The target is a tail assembly chaperone from Lactobacillaceae, possibly a single domain of it. The binder is a 123-residue nanobody. Nothing here is measured in an experiment: every structure and every effect on binding is a computational prediction.

Target sequence: MLKLDLRNKDGKVEHFQETFVPALKLIEGLKLTPENFPDLDESDWMEKNAEFMASCFEDKSVTKQRILDGVAAWDFNKVFNTFNQQLFGIDPKKVAASESAEKKH

Starting nanobody: QVQLQESGGGLVQAGGSLRVSCAASGRTLSLLATAWFRQAPGKEREFLAAMSVGGKAYYGDSVRGRFTISRDYAKNSVDLQLDGLRPEDTAVYYCAADFGGFSLTRESNFYYWGQGTQVTVSS

Predicted starting complex, target first:
């Protein structure tokens, strides 16, 4: 499952998710490399990464611009990393395990 | 969660060689671009070398021809071979990683960082 939280024009957080993402998106993600896109500068890469995230959603309201407007500047790297952890199946189990351990005490 | 651990630092005489390694938790390094930086006392963190997700190596000018980055699939590590070491190479060496799709030479582009390993080169 792929999740993305975006602040709207009213300052409220909207929650987006996908329950099906084609395996093709894994291939596309792994090919986002400097050797494949040698002319991109820093801002180009931010836009490219936002465009890739948007492309994983069938919900057409999730656009590159919506992501760039809805994620705080200081959170963009965290949001991008969380997105890729979800996409590539890297387990956030650490948080769940900590919560379970606390309850057992 | 991705956690990075450097190893292989130490004391070496000028002209010597050392190999530093960066291991990641789980099998996550194959999904990440990985880079090596160093920081000497009183200096800014300096880019040394990087390996893209696609396996292409990139090198900083200061280490041209002396350092070699490689991936070790058996150890699940990205290693930096340090040859022809000089006293000015004395620094803390840091491993960094992130999902690809950015300039690999900028420290601000890397989300995951190791604790660093000290390399000391005596004259």
């Amino acid at each position: 499952m792929l999740k993305l939280d975006l602040r709207n024009k009213d300052g409220k957080v909207e929650h987006f998710q996908e329950t099906f993402v084609p395996a093709l998106k894994l291939i596309e993600g792994l090919k986002l490399t400097p050797e494949n896109f040698p002319d991109l500068d820093e801002s180009d890469w931010m836009e490219k990464n936002a465009e890739f995230m948007a492309s994983c959603f069938e919900d057409k309201s999730v656009t590159k611009q919506r992501i760039l407007d809805g994620v705080a500047a200081w959170d963009f790297n965290k949001v991008f990393n969380t997105f890729n952890q979800q996409l590539f199946g890297i387990d956030p189990k650490k948080v769940a395990a900590s919560e379970s351990a606390e309850k057992k005490h | 969660q991705v956690q990075l651990q450097e190893s292989g630092g130490g004391l070496v005489q000028a002209g010597g060689s050392l190999r530093v390694s960066c291991a990641a938790s789980g099998r996550t390094l194959s999904l990440l671009a990985t880079a090596w930086f160093r920081q000497a006392p009183g200096k800014e963190r300096e880019f040394l070398a990087a390996m893209s997700v696609g396996g292409k190596a990139y090198y900083g000018d200061s280490v041209r021809g002396r350092f070699t980055i490689s991936r070790d699939y058996a150890k699940n590590s990205v290693d930096l071979q340090l040859d022809g070491l000089r006293p000015e190479d004395t620094a803390v060496y840091y491993c960094a990683a992130d999902f690809g799709g950015f300039s690999l030479t900028r420290e601000s582009n890397f989300y995951y960082w190791g604790q660093g390993t000290q390399v000391t080169v005596s004259s």

Numbering runs sequentially along each chain, without an antibody scheme. The site is mostly helical. It includes the target's acidic E35 and E42, polar N77, K78, N81 and Q85, and nonpolar L30, P34, W45 and F88, with L32 and I90 in loops. The nanobody meets it with all three binding loops, chiefly CDR3. Each mutant is compared with the baseline, the best design so far.

Would you expect V to S at position 53 (CDR2), with Y to D at position 112 (CDR3), to loosen the binder's hold?

Prediction: Yes, it loosens. Either residue at 53 only grazes target L30 and T33. Binder Y112 packs on target N81 and hydrogen-bonds to Q85, whereas the short aspartate keeps just a hydrogen bond to N81. Binder L31 also moves from target F88 to L30. Losing the ring is a plausible cause, though the changes are not separated.

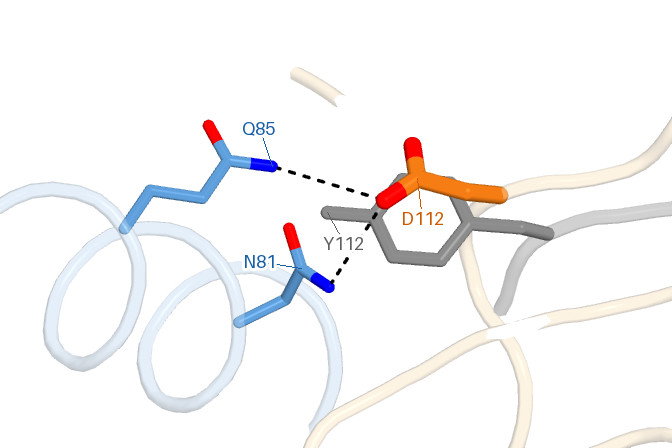
Y to D at position 112 with target N81 and Q85; close-ups show the old side chain gray, the new one orange and target residues blue. In every panel, a dashed line is a polar contact in that particular model; the text counts only contacts that most of the models share.

Rank S to R at position 103 (CDR3) against the baseline: which binds more strongly?

Prediction: Neither; they look equivalent. Serine skims target E42 and W45. Arginine could pair with the glutamate, but here it only brushes E42 and forms no salt bridge. The baseline stays.

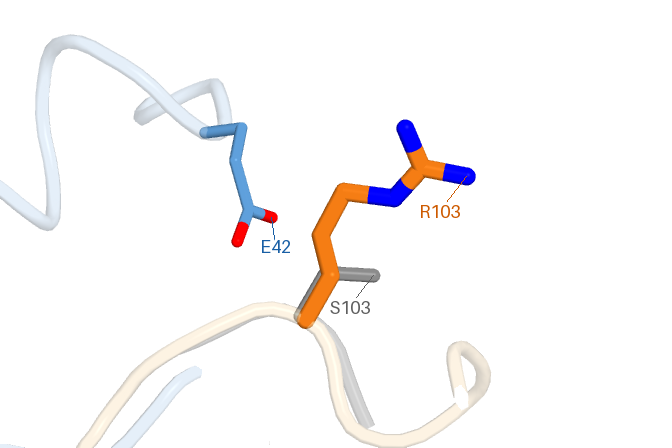
S to R at position 103 with target E42.

After A to N at position 33 (CDR1), how well does the nanobody bind?

Prediction: Probably better than before, and this becomes the baseline. Neither residue makes steady contact with the target. Binder Y112 gains packing on target Q85, so the effect may be indirect, but the contacts offer no clear explanation.

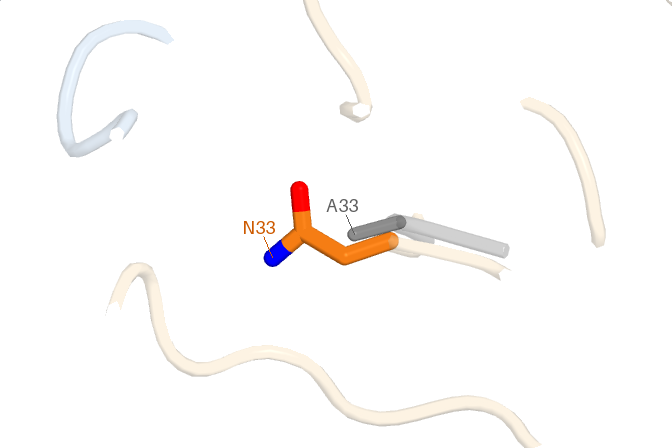
A to N at position 33, with no target residue near enough to draw.

Your budget covers only mutants that improve binding. Does T to V at position 28 (CDR1), with D to L at position 98 (CDR3), qualify?

Prediction: It doesn't; binding is flat. Valine packs on target I90 just as the similarly shaped threonine does. Leucine cannot make aspartate's hydrogen bond to target N81, and binder F102 trades target W45 for N49 and F76. The bond to N81 may be dispensable, or its loss offset.

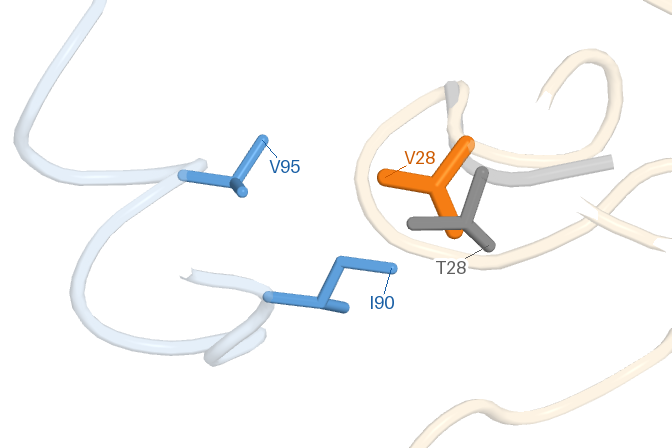
T to V at position 28 with target I90 and V95.

Would you expect Y to L at position 111 (CDR3) to weaken the hold?

Prediction: Yes, greatly. Tyrosine lies against target N77, K78 and N81, while leucine reaches only N81. The binder shifts, and its Y112 loses packing on N81. A broad, flat ring seems to cover these polar side chains in a way that a smaller, branched one cannot.

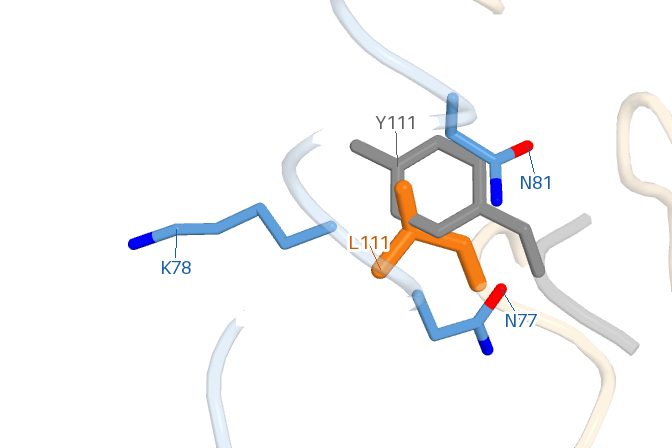
Y to L at position 111 with target N77, K78 and N81.

Which binds more strongly, the baseline or a mutant with N to D at position 33 and F to W at position 110 (CDR3)?

Prediction: The baseline. Position 33 still has no steady target contact, and tryptophan, though larger, only grazes target N77 as phenylalanine does. Binder L31 even gains packing on target I90, so the contacts leave the decline unexplained.

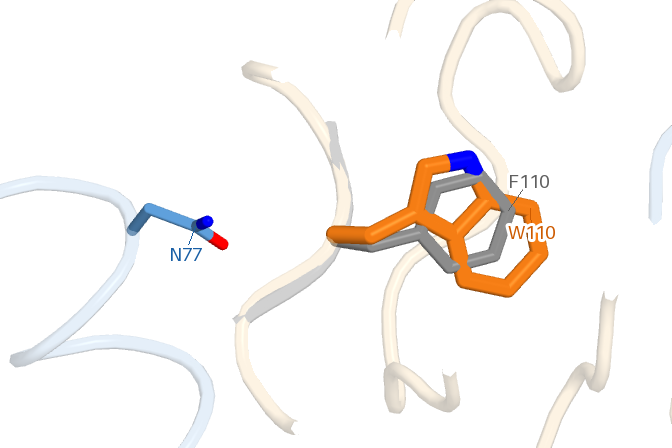
F to W at position 110 with target N77.

How well does the nanobody bind after D to T at position 98 and S to R at position 103?

Prediction: Probably better, and both changes are kept. Threonine gives up the hydrogen bond to target N81, while arginine now packs on target W45, whose aromatic ring suits a flat, positive group. The binder repositions: its F102 leaves W45 for target N77 and F80, and its G101 gains a backbone hydrogen bond with target L32. R103 alone was neutral on an earlier baseline, so it may need this setting, or T98 may supply the gain.

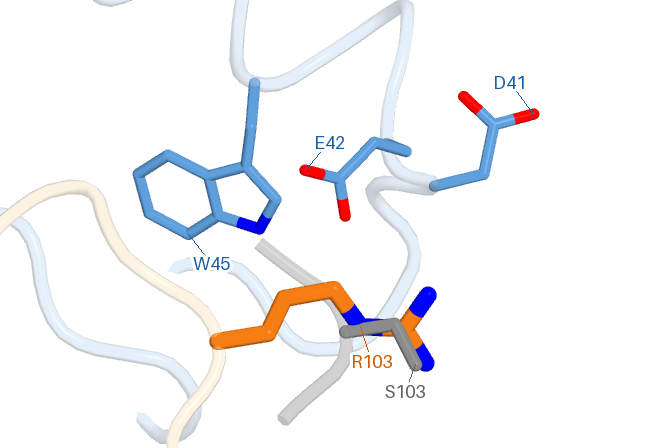
S to R at position 103 with target D41, E42 and W45.

On the same budget, does S to G at position 52 (CDR2), with V to S at position 53, qualify?

Prediction: It doesn't; binding falls sharply. Glycine lacks the hydroxyl that bonds to target E35, and serine loses the packing valine now has on target L30. In the shifted pose, binder Y58 loses its hydrogen bonds to E35 and R103 leaves target W45. New backbone bonds from binder G54 and G55 to E35 apparently cannot compensate.

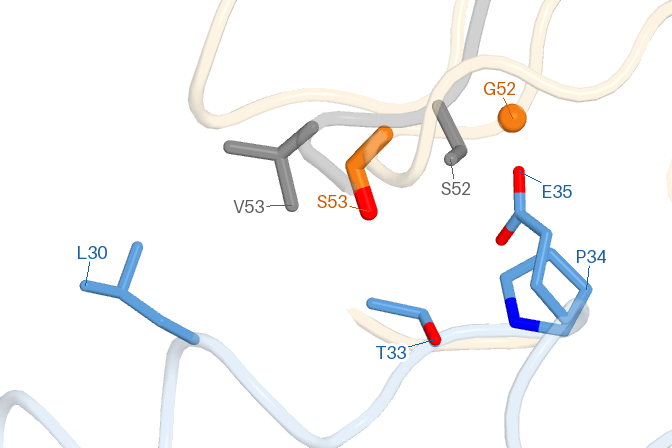
S to G at position 52 and V to S at position 53 with target L30, T33, P34 and E35.

Would L to P at position 104 (CDR3), with Y to D at position 112, loosen the hold?

Prediction: Yes, by a wide margin. Proline packs on target P34 as leucine does, but aspartate loses the bond to target Q85 and makes no steady contact. The pose moves, pulling binder L31 off target F88 and F99 off N81. Proline's rigid backbone may also strain the loop.

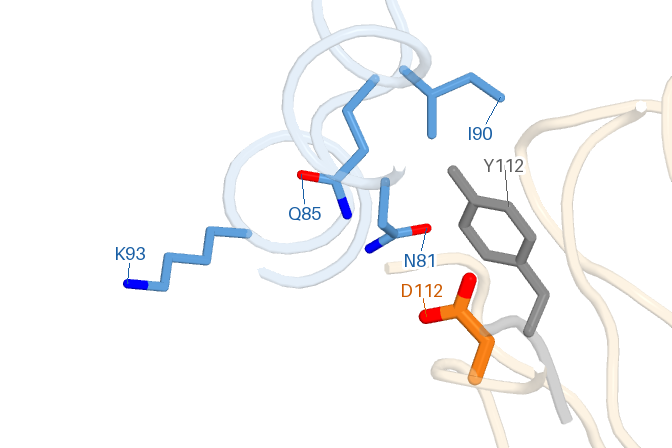
Y to D at position 112 with target N81, Q85, I90 and K93.

Rank L to I at position 31 (CDR1), with R to S at position 106 (CDR3), against the baseline. Which is stronger?

Prediction: The mutant appears stronger and becomes the baseline. Leucine packs on target F88; isoleucine, branched differently, reaches both F88 and I90. Serine abandons arginine's salt bridge with target E42. Fuller nonpolar packing may outweigh a charge pair that water competes for, but neither change is tested alone.

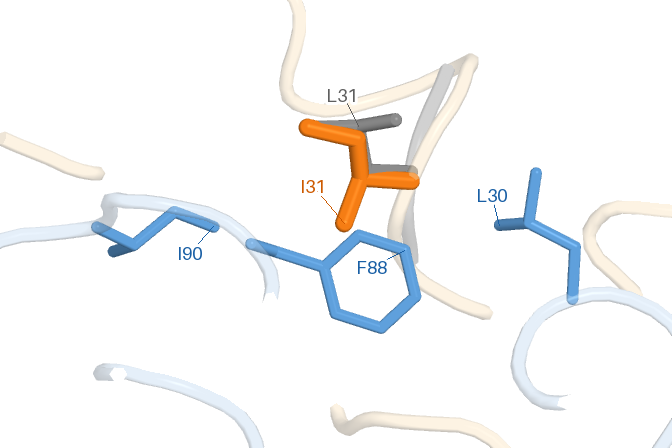
L to I at position 31 with target L30, F88 and I90.

After R to S at position 103 and Y to M at position 112, how good is binding?

Prediction: Probably poorer than before. Arginine's packing on target E42 and W45 disappears, as does tyrosine's hydrogen bond to target Q85, and neither replacement makes steady contact. The binder shifts, and its Y111 loses a hydrogen bond to the backbone of target K78. Either change could be responsible.

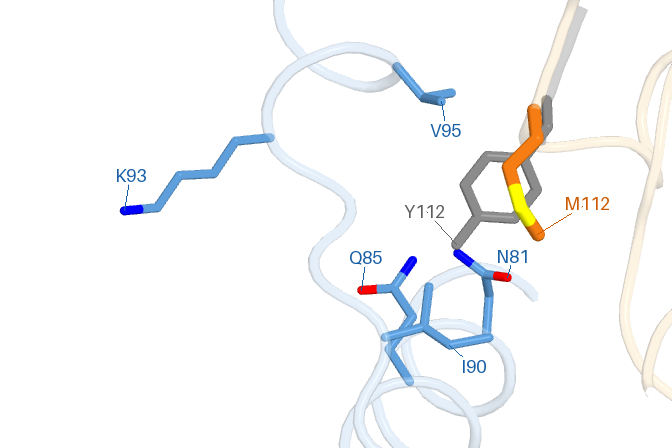
Y to M at position 112 with target N81, Q85, I90, K93 and V95.

Does V to N at position 53, with L to E at position 104, earn a place in the budget?

Prediction: No; binding drops steeply. Asparagine exchanges packing on target L30 for contact with T33 and a hydrogen bond to the L32 backbone. Glutamate gives up leucine's packing on target P34 and sits near target E42, where like charges probably repel. As the pose shifts, binder F102 loses target N77 and F80.

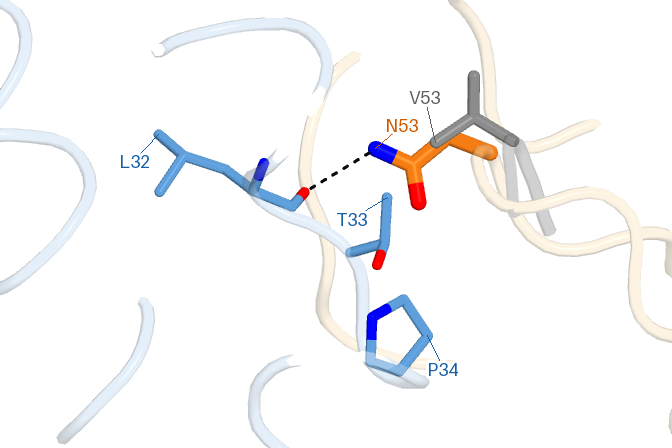
V to N at position 53 with target L32, T33 and P34, the old binder laid onto the new pose.

Would you expect Y to L at position 112 to loosen the hold?

Prediction: Yes, it loosens. Leucine cannot hydrogen-bond to target Q85 and finds no steady contact. The pose shifts, and binder F99 and F102 both lose target N81. This lone change suggests that tyrosine's reach and hydroxyl help seat CDR3, consistent with the aspartate and methionine mutants.

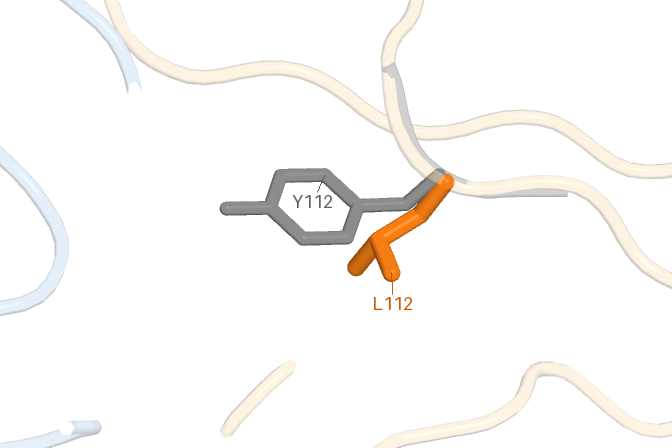
Y to L at position 112, the old binder laid onto the new pose, with no target residue near enough to draw.

Which binds more strongly, the baseline or a mutant with Y to F at position 58 (CDR2) and F to D at position 99 (CDR3)?

Prediction: The baseline, by far. The mutant cannot be placed reliably, so its contacts are unknown. The first change removes the hydroxyl that bonds to target E35. The second replaces a ring packed on target N81, N84, Q85, F88 and I90 with a small charged group, probably costly to bury. Their shares of the loss cannot be separated.

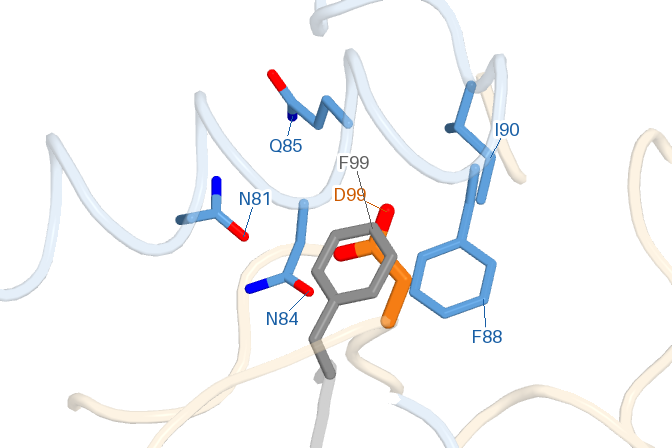
F to D at position 99 with target N81, N84, Q85, F88 and I90, the mutant laid onto the baseline's pose.

How does binding fare after T to V at position 28 and S to R at position 30 (CDR1)?

Prediction: Probably less well than before. In this baseline, position 28 has no steady target contact with either residue. Serine grazes target L30, and arginine finds no partner. Binder F102 loses target N81 while I31 gains target L30, but these small differences do not clearly explain the result.

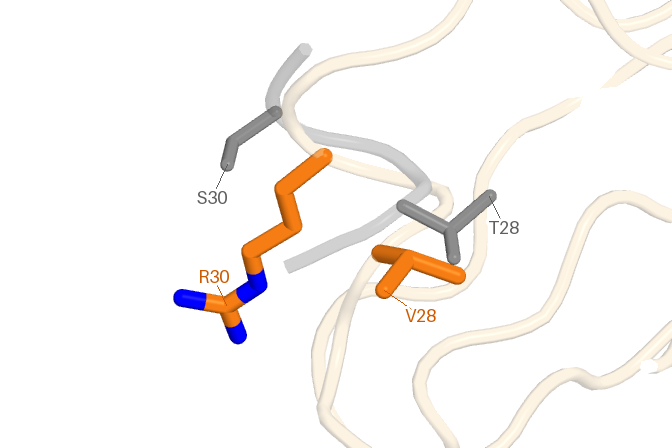
T to V at position 28 and S to R at position 30, the old binder laid onto the new pose, with no target residue near enough to draw.

Is Y to P at position 111 worth the budget?

Prediction: It isn't; binding goes down. Tyrosine packs on target K78 and N81 and hydrogen-bonds to the K78 backbone, whereas proline only skims N81. Binder R103 also loses its packing on target E42. As with leucine, a smaller side chain seems unable to span this stretch of helix.

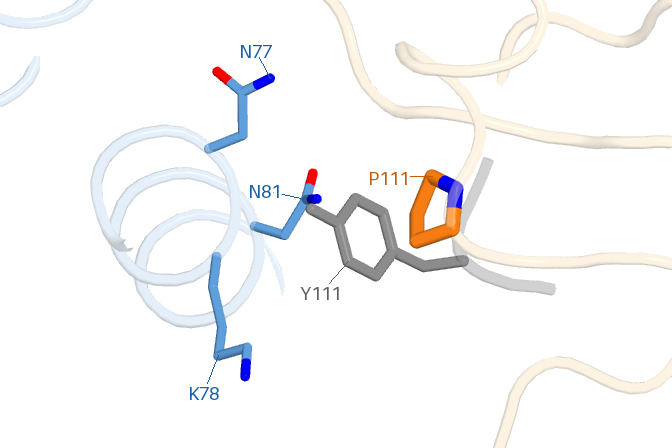
Y to P at position 111 with target N77, K78 and N81.

The best design carries L to I at position 31, A to N at position 33, D to T at position 98, S to R at position 103 and R to S at position 106. It is predicted to bind far better than the start, with a confidently modelled interface.

Final nanobody: QVQLQESGGGLVQAGGSLRVSCAASGRTLSILNTAWFRQAPGKEREFLAAMSVGGKAYYGDSVRGRFTISRDYAKNSVDLQLDGLRPEDTAVYYCAATFGGFRLTSESNFYYWGQGTQVTVSS

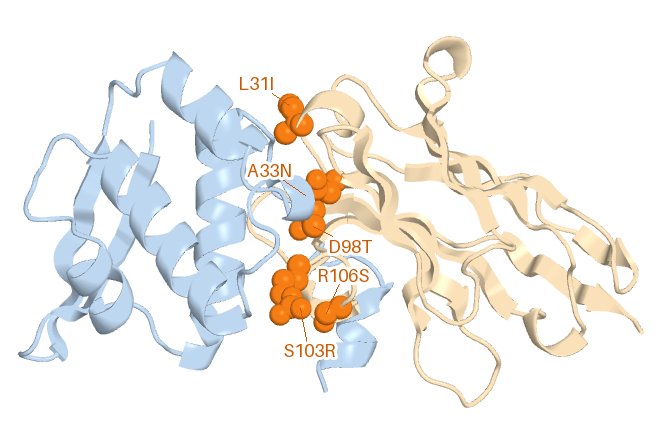
The final complex, with the target pale blue, the binder pale orange and side chains that differ from the start as orange spheres.

For this target, the predictions favor aromatic binder residues along the helix from target N77 to F88: F99, F102, Y111 and Y112. The two tyrosines have the firmest support, since replacing either alone weakens predicted binding. Evidence from paired changes suggests nonpolar side chains at binder 31 for target F88 and I90, at 53 for L30, and at 104 for P34. It also favors the hydroxyls of binder S52 and Y58 facing target E35, and R103, in the company of T98, lying on target W45 and E42. Binder N33 is favored for reasons the contacts do not reveal, while the salt bridge from position 106 appears expendable.

The predictions argue against shrinking the aromatic residues, stripping the hydroxyls around target E35, or putting negative charge at binder 99 or at 104, beside target E42.